# A minibinder for a type II secretory pathway component

Target, from the Stutzerimonas stutzeri subgroup (possibly one domain of the protein): MTAAVERQAPATLHLQAIFRGAQSARAVLNGQSLRVGDTLADARVLAINTNSVLIERDGQQQTLRLVAPIITPSQVRP

Starting binder, 75 residues: HSSYVINLPLKDSKGNLLLIQIAFDKSKDSEKIKEKILSEALDFVESEVEDPKDIERMKEEIRKFIDKNIKLLFN

Predicted complex (target, then binder):
């Protein structure tokens, strides 16, 4: 019997902060501090730049920007 | 519109640069979220900066800068 993989609707990712230094960088997404290589909601952080973060989700790259980033599927039913 | 990004460049006594960028959304961000982001910024300085005097100075700069910008948003 093959185990079925349950998939949840992707969570909305909101980029809230970027911290950059000489040795490392961190991004705050949905209130969680992440480094390059970390994952959240099936998204992996590929790069942390000034004003933006590059993520990979389902083999697709997306850029999250500090200014009003809107990268969401709807996941809440009224 | 009630959102903006702050950019706080910092330098330790060795000349190393740090950049703290925070997106504020006056209409959406709770005080708990703002406190969490501040805590993460202070933790980053502790992990990135070597000299304890630089750490304490830069943490205070972050606290003051964020507090100033929060007051401007609510006045």
């Amino acid at each position: 019997m093959t185990a079925a993989v349950e998939r949840q609707a992707p969570a909305t990712l909101h980029l809230q902060a970027i911290f950059r230094g000489a040795q490392s960088a961190r991004a705050v997404l949905n209130g969680q501090s992440l480094r390059v290589g970390d994952t959240l909601a099936d998204a992996r952080v590929l790069a942390i730049n000034t004003n933006s973060v590059l993520i990979e989700r389902d083999g697709q790259q997306q850029t999250l920007r500090l200014v009003a980033p809107i990268i969401t599927p709807s996941q809440v039913r009224p | 519109h009630s959102s903006y990004v702050i950019n706080l460049p910092l330098k330790d006594s060795k000349g190393n640069l740090l950049l703290i960028q925070i997106a504020f959304d006056k209409s959406k961000d709770s005080e708990k979220i703002k406190e969490k982001i501040l805590s993460e910024a202070l933790d980053f300085v502790e992990s990135e900066v070597e000299d304890p005097k630089d750490i304490e100075r830069m943490k205070e700069e972050i606290r003051k800068f964020i507090d100033k910008n929060i007051k401007l948003l609510f006045n």

The site spans the target's strand around Q16 to R20, the turn from G21 to S24, and neighbors including R26, V28, N51 and L66. The binder pairs its second strand with this target strand, lays its first helix over the target's F19, and reaches the target's L66 with its first strand. All structures and binding effects described here are computed, not measured. Each round changes the binder and is compared with the current lead, initially the starting design.

## The periphery and the helix face

Round 1 changes Y to F at position 4 and K to R at position 34, neither of which has a steady target contact. The pair is predicted to be neutral. F4 packs on the target's I71 and R34 stays unengaged, suggesting that these conservative changes leave the main interface alone.

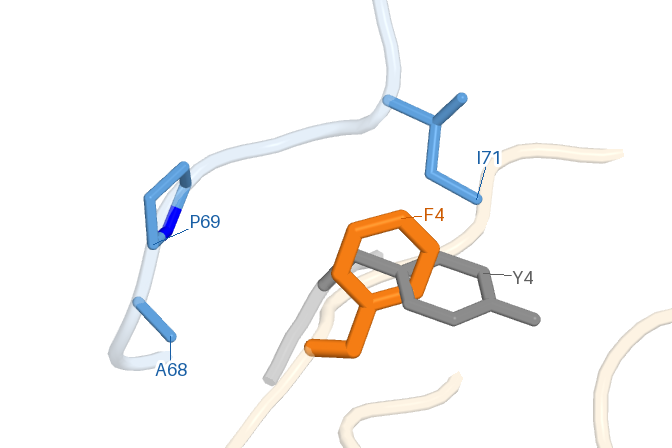
Y to F at position 4 near the target's A68, P69 and I71, with the old side chain gray, the new one orange and the target blue. Throughout, dashed lines are the polar contacts of just the one model drawn; a bond that most other predictions lack is treated as absent in the text.

Round 2 changes L to V at position 19, whose backbone hydrogen-bonds to the target's R20, and F to A at position 44, whose ring covers the target's F19 through G21 and S24 through R26. Predicted affinity decreases sharply, and no reliable bound structure emerges. Removing the ring probably leaves a broad patch uncovered.

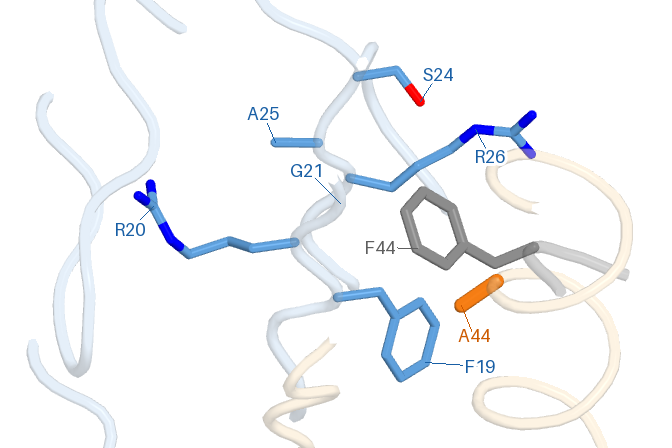
F to A at position 44 beside the target's F19, R20 and R26.

Round 3 changes E to Y at position 40, which rests on the target's F19 and S33, and F to S at position 44, over that same patch. The modelled interface deteriorates severely, leaving the placement uncertain. A small polar serine presumably cannot replace the ring, and the tyrosine evidently does not compensate.

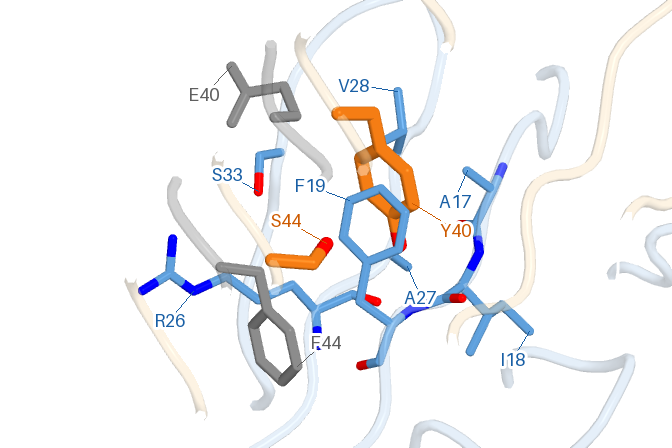
F to S at position 44 and E to Y at position 40 near the target's F19, R26 and V28.

## The paired strand and its neighbors

Round 4 changes Q to N at position 21 and A to Y at position 23. These residues pair with the backbone of the target's I18 and Q16, respectively; both touch its L66, and Q21 hydrogen-bonds to its N51. The variant is predicted to bind more weakly. Pairing survives, but N21 trades the backbone of the target's N51 for that of T50, and Y23 packs on the target's Q16 and A68. Both leave L66, which may explain the loss.

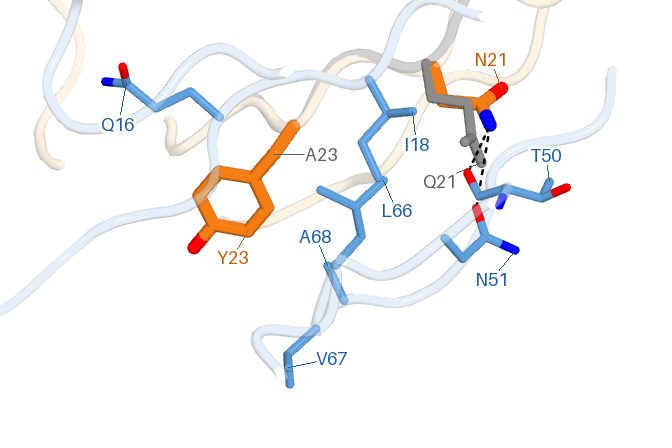
Q to N at position 21 and A to Y at position 23 near the target's Q16, N51 and L66.

Round 5 changes L to F at position 19, paired with the target's R20, and F to Y at position 44, over the target's F19. Predicted affinity is essentially unchanged. The binder's new phenylalanine packs on R20, while Y44 keeps most of its packing and hydrogen-bonds to the backbone of the target's G21 and S24. Either aromatic ring appears to serve at position 44.

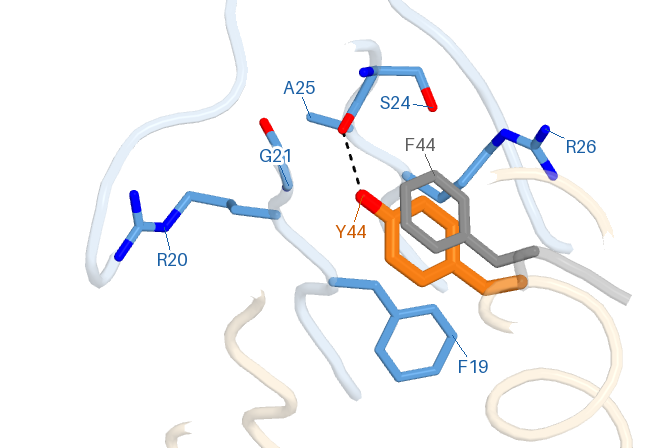
F to Y at position 44 beside the target's F19, G21 and S24.

Round 6 changes N to L at position 7, which grazes the target's N51, and F to N at position 44, on the patch around the target's F19. This is predicted to be strongly deleterious, with no dependable docking. Ring loss is again the likely cause, though it is never tested alone.

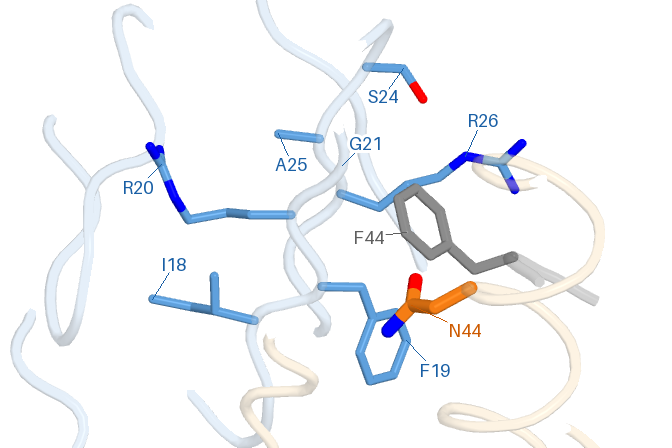
F to N at position 44 near the target's F19, R20 and R26.

## The turn and the surrounding contacts

Round 7 changes A to N at position 23 (touching the target's Q16 and L66), E to Q at position 40 (on its F19 and S33), and E to F at position 48. E48 hydrogen-bonds to the target's S24 and the backbone of its A22 and Q23. Predicted affinity decreases steeply, and the complex cannot be modelled with confidence. A carboxylate suits a turn's exposed backbone NH groups, whereas phenylalanine cannot form such bonds.

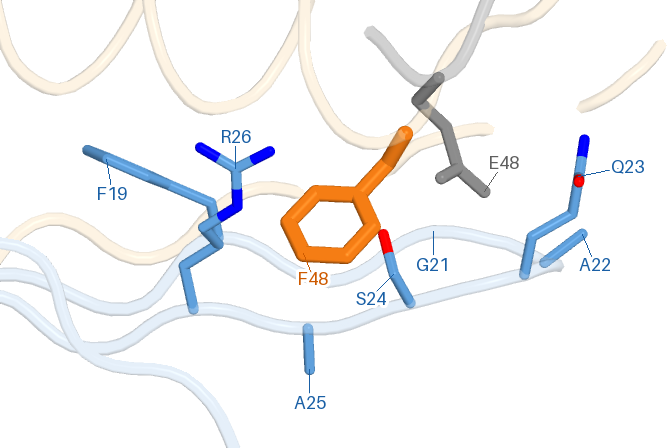
E to F at position 48 beside the target's A22, Q23 and S24.

Round 8 changes L to D at position 19 (paired with the target's R20), S to Y at position 47 (hydrogen-bonded to its R26), and E to H at position 48 (bonded to its turn). The modelled interface deteriorates. D19 stays paired, Y47 only brushes R26, and H48 keeps just the bond to the target's S24. The looser hold on the turn plausibly contributes.

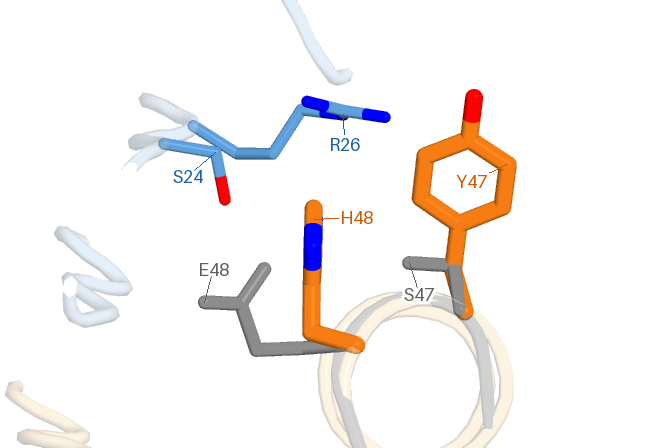
E to H at position 48 and S to Y at position 47 near the target's S24 and R26.

Round 9 changes V to Y at position 5 (on the target's L66 and V67), I to N at position 33 (skimming its Q16), and S to A at position 47 (bonded to its R26). The design is predicted to bind about as tightly as before. Y5 keeps its packing and adds a hydrogen bond to the target's N51, N33 remains marginal, and A47 disengages. The R26 bond seems dispensable, unless Y5 offsets its loss.

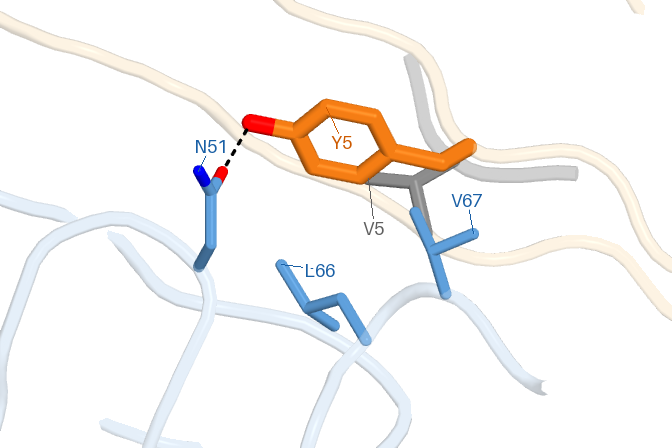
V to Y at position 5 beside the target's N51, L66 and V67.

Round 10 changes L to F at position 19 (paired with the target's R20), I to V at position 20 (on the target's F19), and E to K at position 48 (at its turn). The variant is predicted to bind far more weakly and has no trustworthy placement. Phenylalanine at 19 is tolerated in round 5, so suspicion falls on the smaller valine and on lysine, a donor replacing an acceptor.

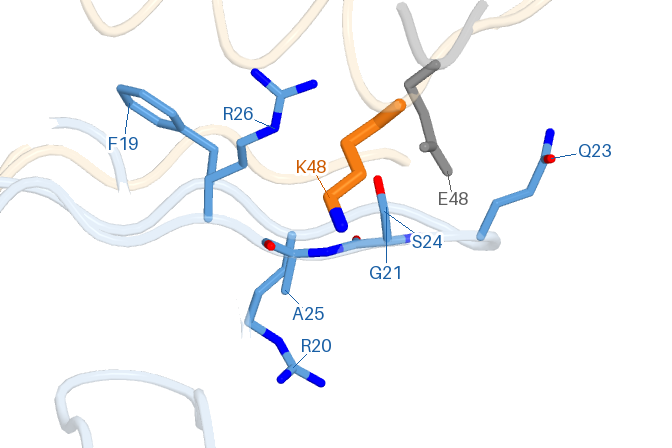
E to K at position 48 near the target's G21, Q23 and S24.

## The strand face and the outer edge

Round 11 changes A to L at position 23, which touches the target's Q16 and L66, and E to L at position 40, on its F19 and S33. Predicted affinity increases, and this design becomes the current lead. L23 trades L66 for side-chain packing on Q16, while L40 additionally reaches the target's V28. Leucine probably suits the nonpolar F19 and V28 surface better than a charge, though the changes share credit. The binder's first strand also gains contacts around the target's P69, while its S47 releases the target's R26.

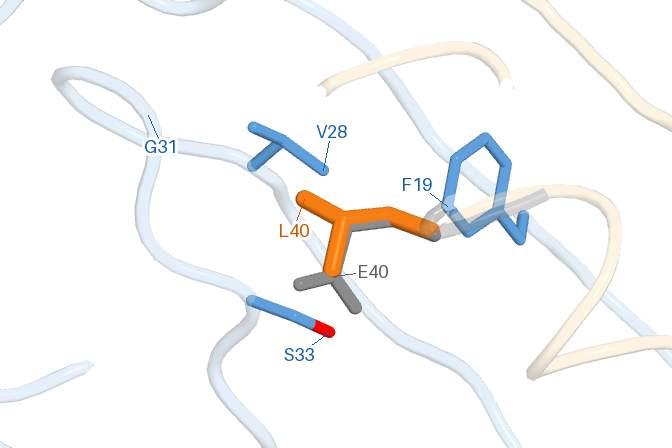
E to L at position 40 among the target's F19, V28 and S33.

Round 12 changes H to N at position 1 (on the target's P69), L to F at position 18 (grazing its R20 and G21), and E to K at position 48 (bonded to its turn). The modelled interface deteriorates drastically, with no convincing bound arrangement. Lysine at 48 is shared with round 10, strengthening the case against it.

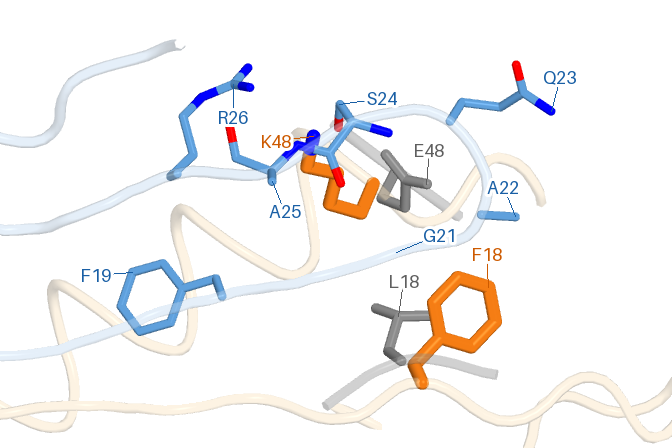
E to K at position 48 and L to F at position 18 near the target's G21, A22 and S24.

Round 13 changes V to M at position 5, L to A at position 18, and I to A at position 22. V5 now packs on the target's L66, A68 and I70 and pairs with its P69 and I71; L18 skims the target's R20 and G21, and I22 its Q16, A17 and F19. The combination is predicted to be deleterious. M5 retains only L66, A18 stays marginal, and the new alanine at 22 meets the target's A17. The first strand loses contacts, and the alanines may also weaken the binder's own packing.

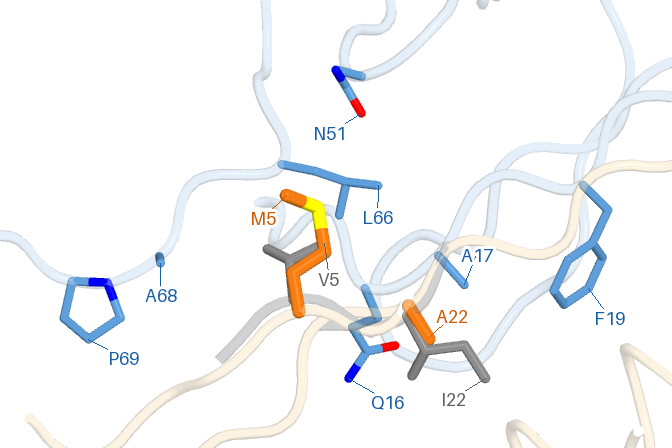
V to M at position 5 and I to A at position 22 near the target's A17, L66 and P69.

Round 14 changes S to G at position 3 (brushing the target's A68 and P69), L to P at position 23 (paired with its Q16), and L to I at position 40 (on its F19, V28 and S33). Predicted affinity decreases greatly, and the binding geometry becomes unreliable. Proline lacks a backbone NH and distorts strands, so it probably disrupts the pairing.

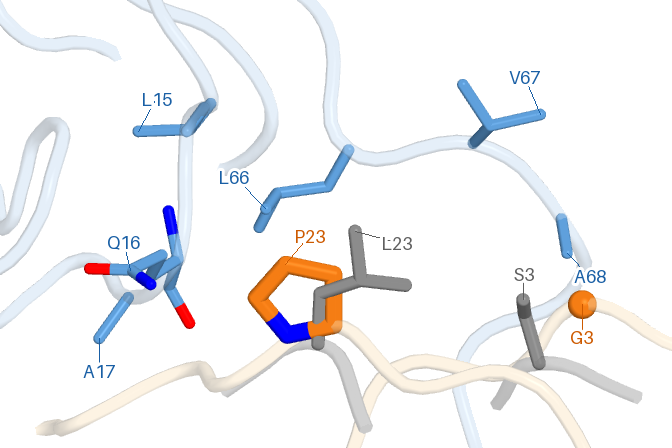
L to P at position 23 and S to G at position 3 near the target's Q16 and A68.

Round 15 changes V to E at position 5 (along the target's L66 to I71), Q to N at position 21 (on its I18, N51 and L66), and N to S at position 69 (grazing its I71). The design is predicted to bind more weakly. E5 keeps its pairing but leaves the target's A68, and S69 merely skims the target's V76. N21 bonds to the target's T50 and loses N51 and L66; as in round 4, asparagine seems too short.

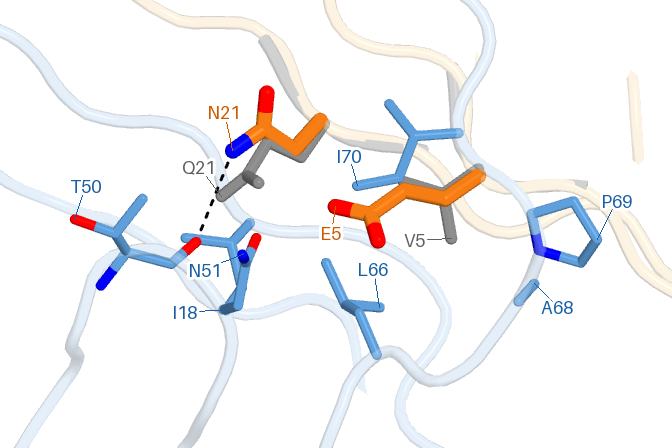
Q to N at position 21 and V to E at position 5 near the target's T50, N51 and L66.

Round 16 changes Y to F at position 4 (on the target's P69 and I71), I to A at position 6 (on its I71), and I to M at position 37 (on its Q16). The modelled interface improves, giving a new current lead. F4 and A6 largely disengage and the binder's V5 loses its backbone pairing, but M37 extends onto the target's A17 and V28, and the binder's N16 meets the target's A22. Methionine's longer nonpolar reach is a plausible, though unisolated, source of the gain.

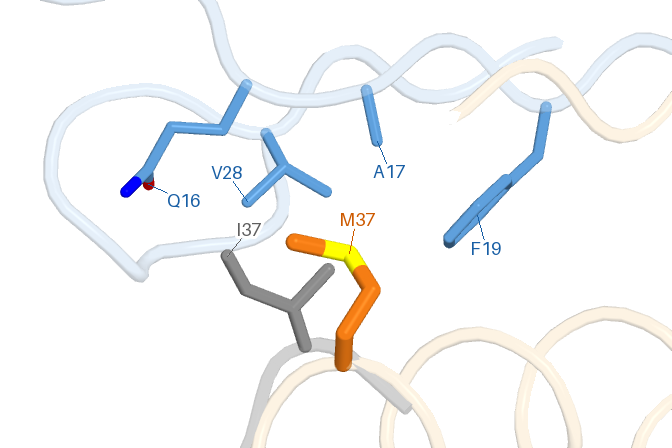
I to M at position 37 beside the target's Q16, A17 and V28.

## What the target wants

The best design overall carries the changes from rounds 11 and 16, has a confidently modelled interface, and is predicted to bind more tightly than the start.

Its sequence: HSSFVANLPLKDSKGNLLLIQILFDKSKDSEKIKEKMLSLALDFVESEVEDPKDIERMKEEIRKFIDKNIKLLFN

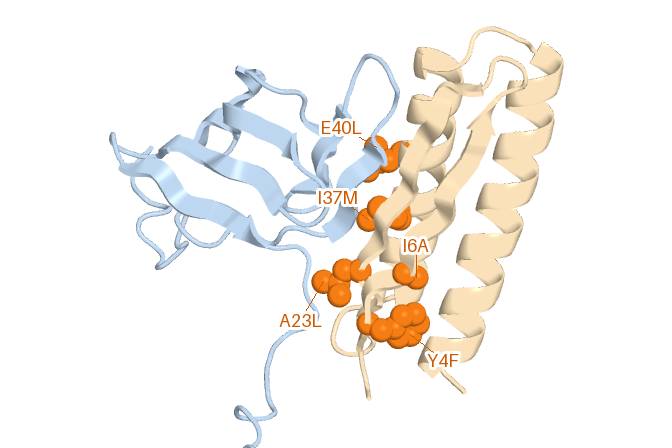
The whole final complex, with the target pale blue, the binder pale orange and changed side chains as orange spheres.

The predictions favor a binder strand that pairs through positions 19, 21 and 23, with glutamine at 21 reaching the target's N51 and L66. They favor an aromatic ring at binder position 44, glutamate at 48 for the target's turn, and nonpolar cover of the target's Q16, F19 and V28 by the binder's I20, L23, M37 and L40. Binder position 5 accepts valine or tyrosine against the target's L66, while position 47 and contacts around the target's I71 appear less critical.

Although every round combines changes, the predictions argue against small side chains at 44, asparagine at 21, proline at 23, and replacing the glutamate at 48, especially with lysine.